Client: The residue that catches my eye is a glutamate on a helix of the target, the ribonuclease VapC from Actinomycetes. My nanobody is modelled crowding around it.
The target sequence is MIALDASVLIAVLRSADPHHDAALGVFERDDEFVAHTLTLAEVLTGAVRTGQDQELVDLFTRLGIQELGRLENEALRLARLRAETPLKLPDCCVLLAAESQLAALATFDARLAATAAGRGVSVIGG
The starting nanobody is DVQLVESGGGLVHPGGSLRLSCAASGRTLYLFALGWFRQAPGKDREFVAAIWWTSGSTYYADSVQGRFTISRDNDKNSVYLQMNSLKPEDTAVYYCAAIEFGMDLYDPDDYEYWGRGTQVTVSS

Here is the predicted structure of the unmutated complex.
């Protein structure tokens, strides 16, 4: 199982992104994909503004991305991650998704990658 | 990465019909919408219609709504523009083009890949 950061989702959607080929490689793995609700909301915001939101939701389904629903004590668990790491709350949501699902974490954000690795989470990308 | 080849243009009388085809290739087609633009002599390129490859959602310019139908065939990797009730003002070179998510479907400058175009002439 692979928990997805917004940087991976953005990169796969943009052929000009320097990480585009690496992002395609993440989705070519024979694995399951999960993303936190807020991570998906970040990526979907632009599509809503351009009227492409349903098209992007359908693409997420095509890619096999499942939305991670609300977790037990999620507010407290996010607060602990925010307090104990240098991460801002959006990245804490990604890390929580990876830790709660015992998943690898896919990201191109160096700070999130380093923080996740320091907590014993397998990182894809970097 | 995406390659587009148009066909089906020609000369037709007013009130007639034509069907344009766009053969698309590329492993990442599912990431794109395919659209049709047209350019009449002395005018800017204008949006005609678009379809998202994965969702199948369709979009039309007001000037062609109800007369033109865009569709796709996943097995043949092709997009079609059925043009009915053709008028002399529909005379133009028609281009197939591809665009990524988050870009302006109606702006030709946002389309990354283009075909060579096919001439449609509506004349008596």
């Amino acid at each position: 199982m692979i928990a997805l950061d917004a940087s991976v989702l953005i990169a796969v959607l943009r052929s000009a992104d320097p990480h585009h080929d690496a992002a395609l490689g993440v989705f070519e793995r024979d694995d399951e994909f999960v993303a936190h609700t807020l991570t998906l909301a970040e990526v979907l915001t632009g599509a809503v503004r351009t009227g492409q939101d349903q098209e992007l939701v359908d693409l997420f389904t095509r890619l096999g991305i499942q939305e991670l629903g609300r977790l037990e004590n999620e507010a407290l668990r996010l607060a602990r991650l925010r307090a104990e790491t240098p991460l801002k709350l959006p990245d804490c949501c990604v890390l929580l998704a990876a830790e709660s699902q015992l998943a690898a974490l896919a990201t191109f954000d160096a700070r999130l990658a380093a923080t996740a690795a320091g907590r014993g989470v397998s990182v894809i990308g970097g | 990465d995406v390659q587009l080849v148009e066909s089906g243009g020609g000369l037709v009388h007013p009130g007639g019909s034509l069907r344009l085809s766009c053969a698309a290739s590329g492993r990442t087609l599912y990431l794109f919408a395919l659209g049709w633009f047209r350019q009449a002599p002395g005018k800017d390129r204008e949006f005609v219609a678009a379809i998202w490859w994965t969702s199948g959602s369709t979009y039309y310019a007001d000037s062609v709504q109800g007369r033109f139908t865009i569709s796709r065939d996943n097995d043949k990797n092709s997009v079609y523009l059925q043009m009915n009730s053709l008028k002399p003002e529909d005379t133009a070179v028609y281009y197939c083009a591809a665009i990524e998510f988050g870009m302006d479907l109606y702006d030709p400058d946002d389309y990354e890949y283009w075909g060579r175009g096919t001439q449609v002439t509506v004349s008596s």

Consultant: That is E55, numbering each chain sequentially rather than by an antibody scheme. The binder's CDR2 surrounds it, with hydrogen bonds from S57 and Y59. CDR1 lies against the target's L24, L59 and R62, while CDR3 reaches its R14, S15, Q52 and L56. All structures and binding effects here are computed, not measured, and may be mistaken.

Client: Take the best design so far as the baseline for each mutant. What does L31P do in CDR1?

Consultant: Predicted affinity is far lower. The binder's L31 rests against the target's L59, and with proline the complex has no reliable pose. Proline's ring restricts the backbone and may distort the loop.

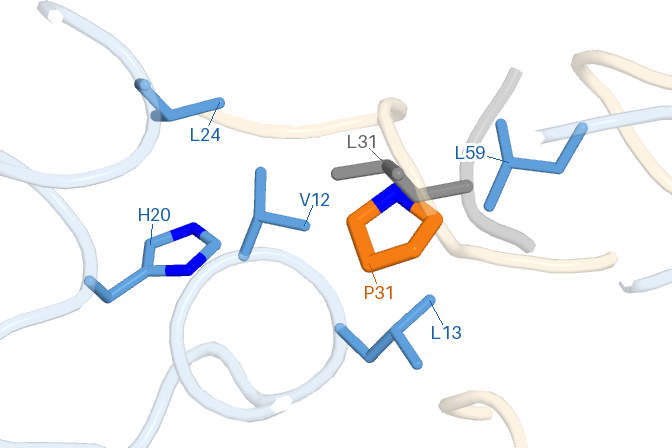
L31P near target residues V12, L13, H20, L24 and L59, with the old side chain gray, the new one orange and the target's residues blue. Throughout, dashed lines are the polar contacts of just the one model drawn; the text counts only contacts that most of the models share.

Client: And G102F, in CDR3?

Consultant: The predicted effect is strongly positive, and this becomes the baseline. Glycine offers only a backbone hydrogen bond to the target's Q52. Phenylalanine keeps it and settles among the target's L13, R14, G46, A47 and L56. The tiny side chains at G46 and A47 probably leave a hollow where the ring can bury nonpolar surface. The binder's T54 loses touch with the target's D58, at no evident cost.

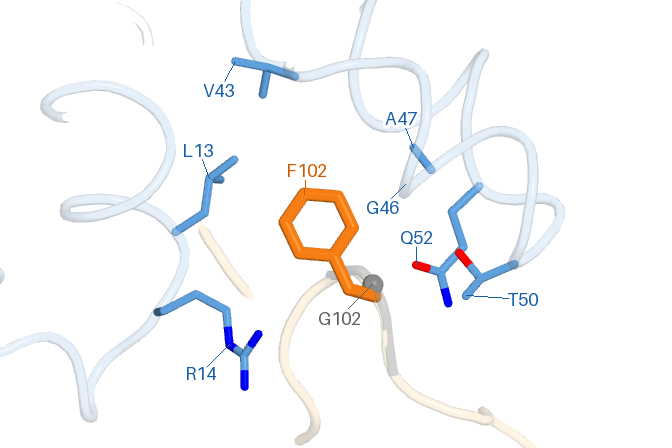
G102F with target residues L13, R14, V43, G46, A47, T50 and Q52.

Client: What about L31Y?

Consultant: It gives lower predicted affinity. Tyrosine reaches beyond the target's L59 to V12, L24 and L63, but its neighbors pay. The binder's R27 loses a salt bridge to the target's E28, and its T28 and Y30 leave the target's L24 and L59, respectively. The bulky ring seems to displace the rest of CDR1.

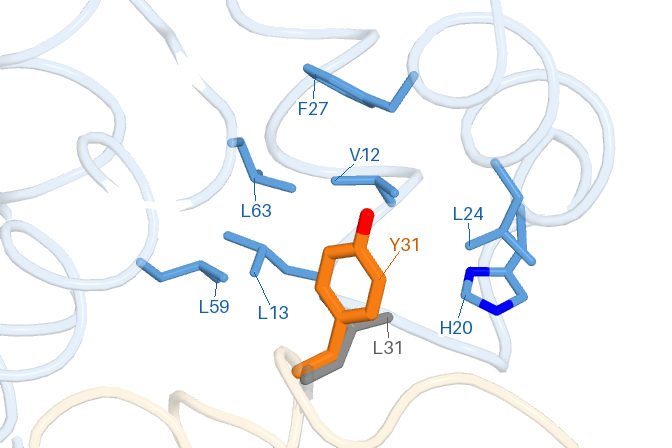
L31Y with target residues V12, L13, H20, L24, F27, L59 and L63.

Client: How does T54D fare in CDR2?

Consultant: Its predicted effect is strongly negative. Threonine sits against the target's L59 and R62. Aspartate forms a salt bridge with R62, but trades L59 for the target's D58, and the binder's L31 also loses L59. Repulsion from D58 may outweigh the new ion pair.

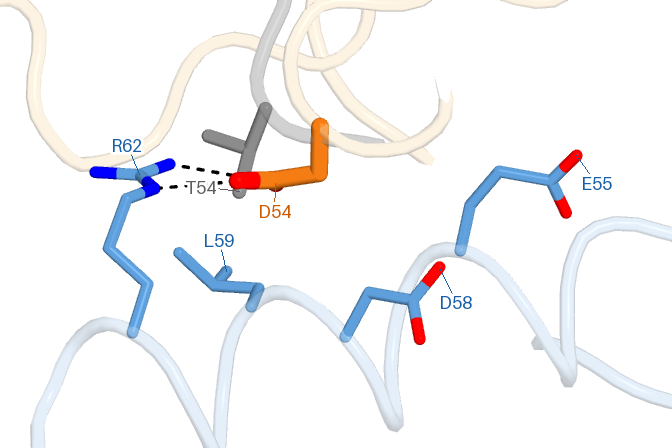
T54D with target residues E55, D58, L59 and R62.

Client: And T54L?

Consultant: Predicted affinity is lower. Leucine touches the same target residues as threonine, L59 and R62, so the contacts don't explain the drop. This partly charged surface may prefer something smaller and polar.

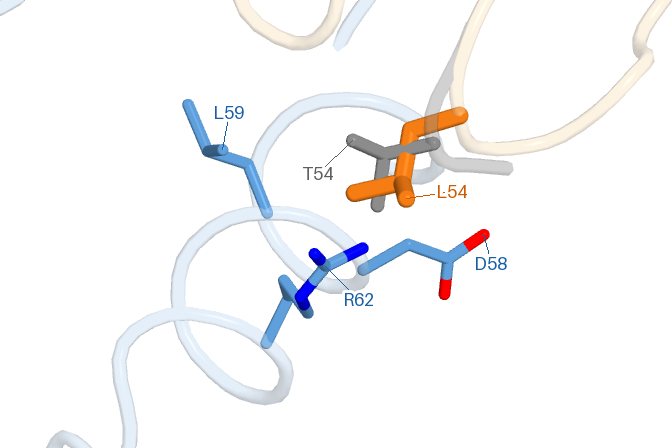
T54L with target residues D58, L59 and R62.

Client: What happens with F101Y in CDR3?

Consultant: The predicted effect is negative. Tyrosine keeps phenylalanine's contacts with the target's Q52, E55, L56 and L59, and adds L13. It gains no hydrogen bond, though, so the cost may come from putting a hydroxyl among leucines with no partner.

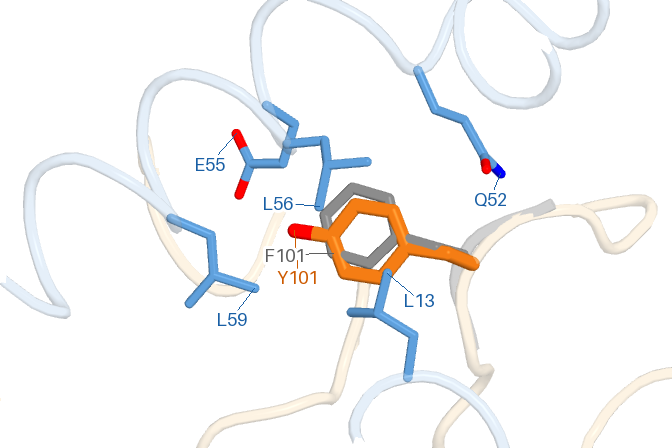
F101Y with target residues L13, Q52, E55, L56 and L59.

Client: How about L31I?

Consultant: Predicted affinity ends up much lower. Unlike leucine, isoleucine holds no stable contact with the target. CDR1 rearranges, with the binder's T28 and Y30 leaving the target's L24 and L59 while its R27, L29 and Y30 find new partners. The binder's W52 also loses the target's Q52. Branching right next to the backbone may suit this loop poorly.

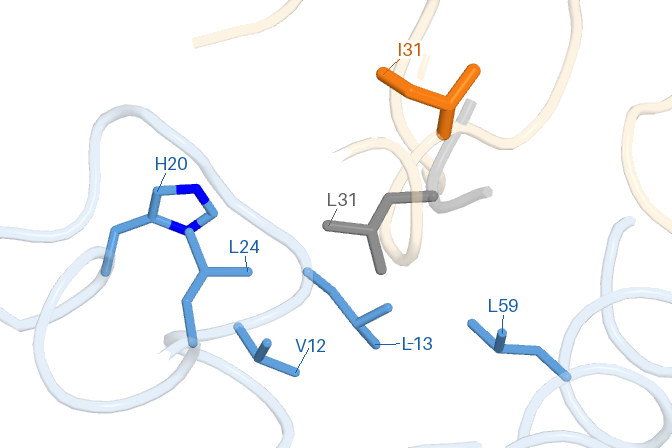
L31I with target residues V12, L13, H20, L24 and L59.

Client: And L31M?

Consultant: Predicted affinity is essentially unchanged, so leucine stays. Methionine keeps the target's L59 and also reaches V12. Like leucine, it is nonpolar, flexible and unbranched next to the backbone, which may be what proline, tyrosine and isoleucine each fail to combine.

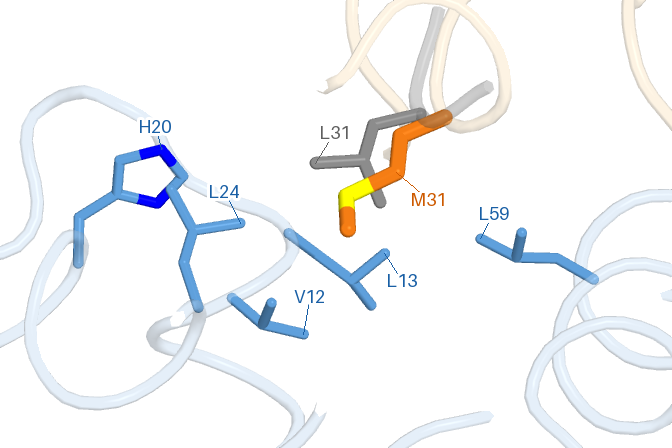
L31M with target residues V12, L13, H20, L24 and L59.

Client: What does L105F do in CDR3?

Consultant: It has a negative predicted effect. Neither side chain makes lasting contact with the target, yet CDR1 moves. The binder's T28, Y30 and L31 lose their hold on the target's L24 or L59, while its L29, Y30 and F32 make new contacts. The effect looks indirect, perhaps through how the loops support each other.

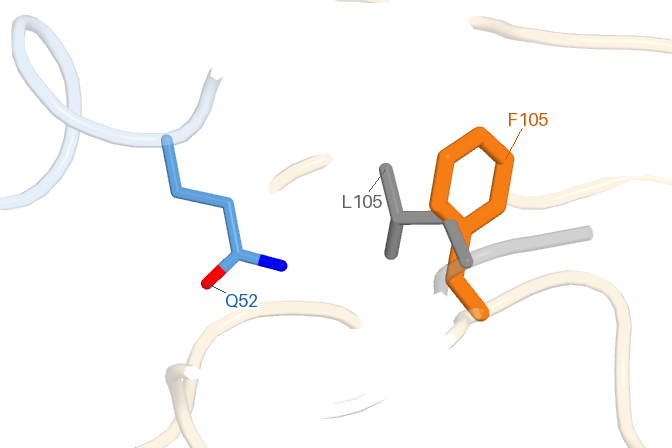
L105F with target residue Q52.

Client: What of Y30V in CDR1?

Consultant: That mutant has far lower predicted affinity. Tyrosine spans the target's L59, R62 and L63, whereas valine meets only L13, and the whole binder shifts. The binder's L29 takes over the target's L59 and L63, but its R27, T28 and L31 lose their former partners. The broad ring probably anchors the loop.

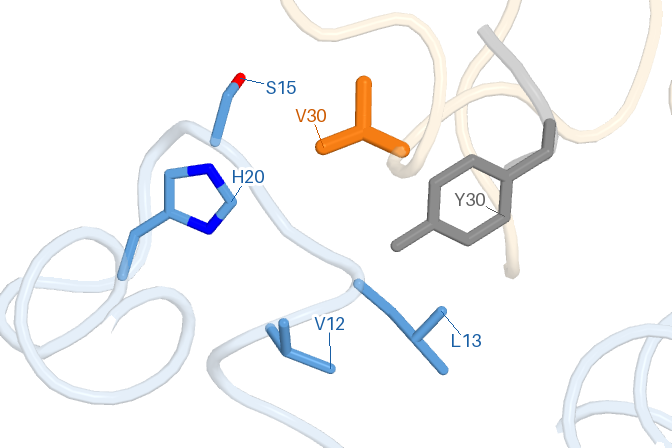
Y30V with target residues V12, L13, S15 and H20, the old binder laid onto the new pose.

Client: And S55L, in CDR2?

Consultant: The predicted effect is large and negative. Serine fits against the target's E55 and D58. Leucine keeps both and adds Q54, and the binder's T54, L55 and S57 gain hydrogen bonds to the target, but its Y59 loses the one to E55. A large greasy group beside carboxylates probably hinders their hydration and disturbs the original arrangement.

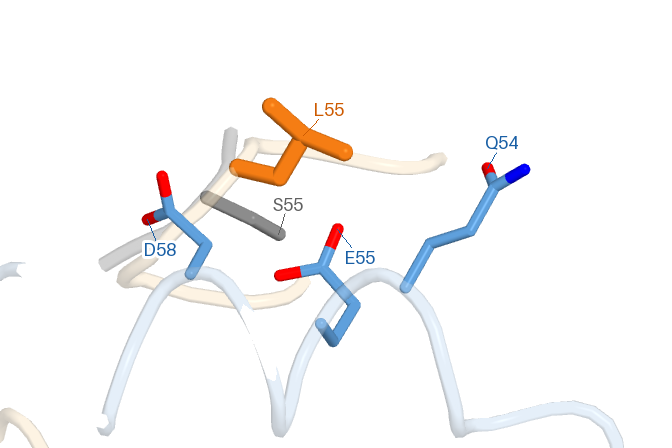
S55L with target residues Q54, E55 and D58.

Client: What about F102W?

Consultant: Predicted affinity is much lower. Phenylalanine nestles between the target's L13, G46, A47 and L56, but tryptophan yields no dependable model of the complex. The hollow is probably too small for its double ring.

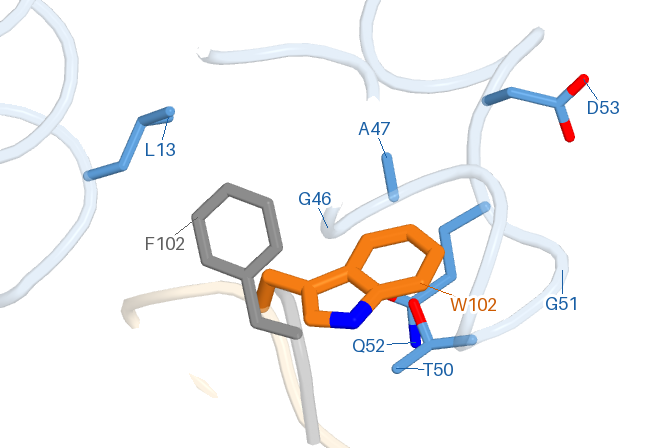
F102W with target residues L13, G46, A47, T50, G51, Q52 and D53, the variant laid onto the earlier design's pose.

Client: How does E100R fare in CDR3?

Consultant: The predicted effect is about neutral, and glutamate stays. Arginine gives up the salt bridge to the target's R14 and the hydrogen bond to S15's backbone, yet still touches both residues and keeps a hydrogen bond to S15. The binder's L31 also slips off the target's L59. Tolerating a charge reversal suggests that the salt bridge contributes little.

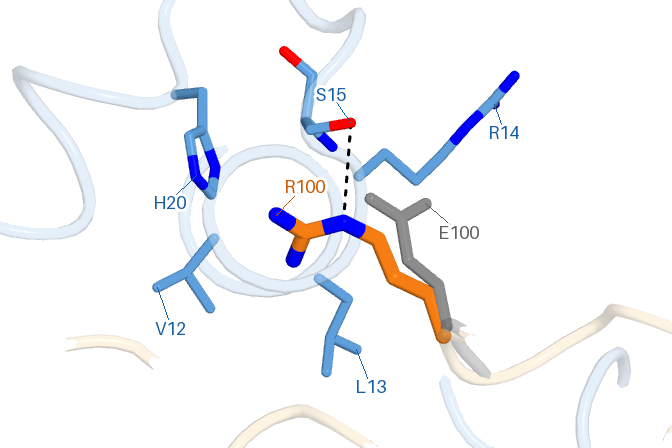
E100R with target residues V12, L13, R14, S15 and H20.

Client: And Y30E?

Consultant: Here the predicted effect is strongly negative. Where tyrosine covers the target's L59, R62 and L63, glutamate merely grazes L59 and forms no salt bridge with R62. As with valine, losing the broad aromatic surface is the likely cost.

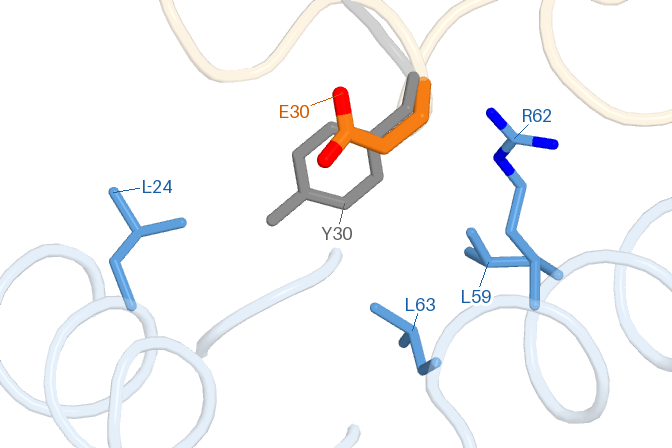
Y30E with target residues L24, L59, R62 and L63.

Client: What does E112L do in CDR3?

Consultant: Predicted affinity is higher, and the edit joins G102F in the baseline. Glutamate hydrogen-bonds to the target's S15, while leucine only brushes it, so the contacts don't account for the gain. Shedding a charge at the edge of the interface might help, but that is a guess.

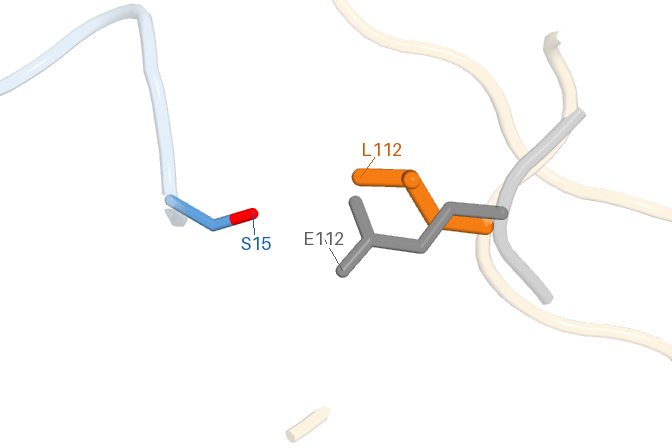
E112L with target residue S15.

Client: And T54N?

Consultant: Predicted affinity stays about level, so threonine remains. In this baseline it touches only the target's R62. Asparagine adds L59 and hydrogen-bonds to R62 and the backbone of D58, without net benefit. Alongside aspartate and leucine, this suggests that the position prefers a small, neutral, polar side chain.

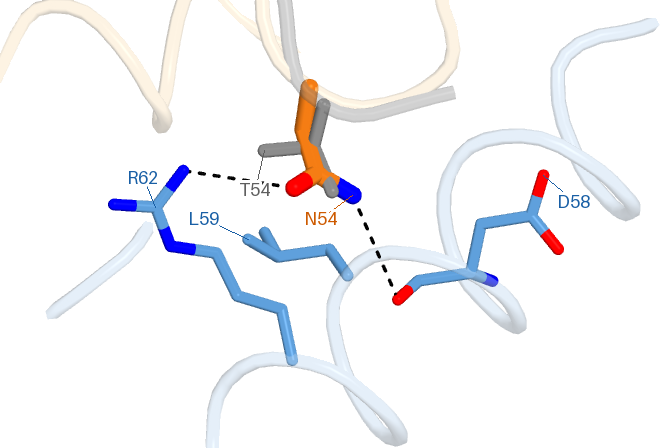
T54N with target residues D58, L59 and R62.

Client: Which design comes out best?

Consultant: The one with G102F+E112L. Its modelled interface is confident, and its predicted affinity is far higher than at the start.
Its sequence is DVQLVESGGGLVHPGGSLRLSCAASGRTLYLFALGWFRQAPGKDREFVAAIWWTSGSTYYADSVQGRFTISRDNDKNSVYLQMNSLKPEDTAVYYCAAIEFFMDLYDPDDYLYWGRGTQVTVSS

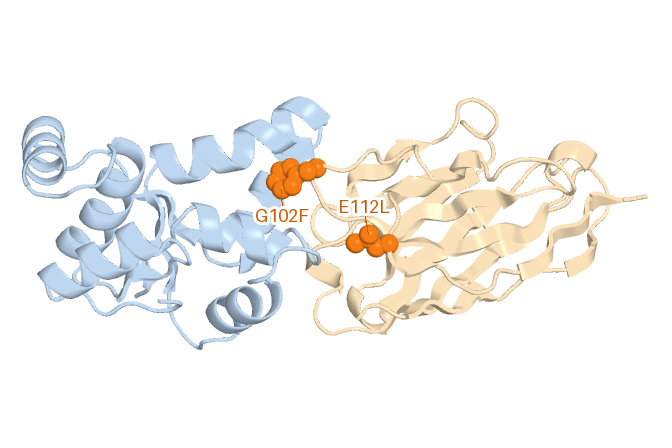
The whole final complex, with the target pale blue, the binder pale orange and the side chains that differ from the start as orange spheres.

Client: So what does this target want from a binder?

Consultant: The predictions favor phenylalanine at binder position 102, in the hollow lined by the target's I10, L13, G46, A47 and L56, with another at 101 against its L56 and L59. In CDR1 they favor tyrosine at 30 and leucine or methionine at 31, covering the surface around the target's L59. In CDR2 they favor small, neutral, polar residues, serine at 55 and threonine or asparagine at 54, with the binder's S57 and Y59 hydrogen-bonding to the target's E55. Binder position 100 accepts either glutamate or arginine, and 112 does better with leucine than glutamate.

They disfavor tryptophan at binder position 102, tyrosine at 101, valine or glutamate at 30, and proline, isoleucine or tyrosine at 31. The same goes for aspartate or leucine at 54, leucine at 55 and phenylalanine at 105. Extra contacts alone do not promise higher predicted affinity, especially when they dislodge neighboring residues.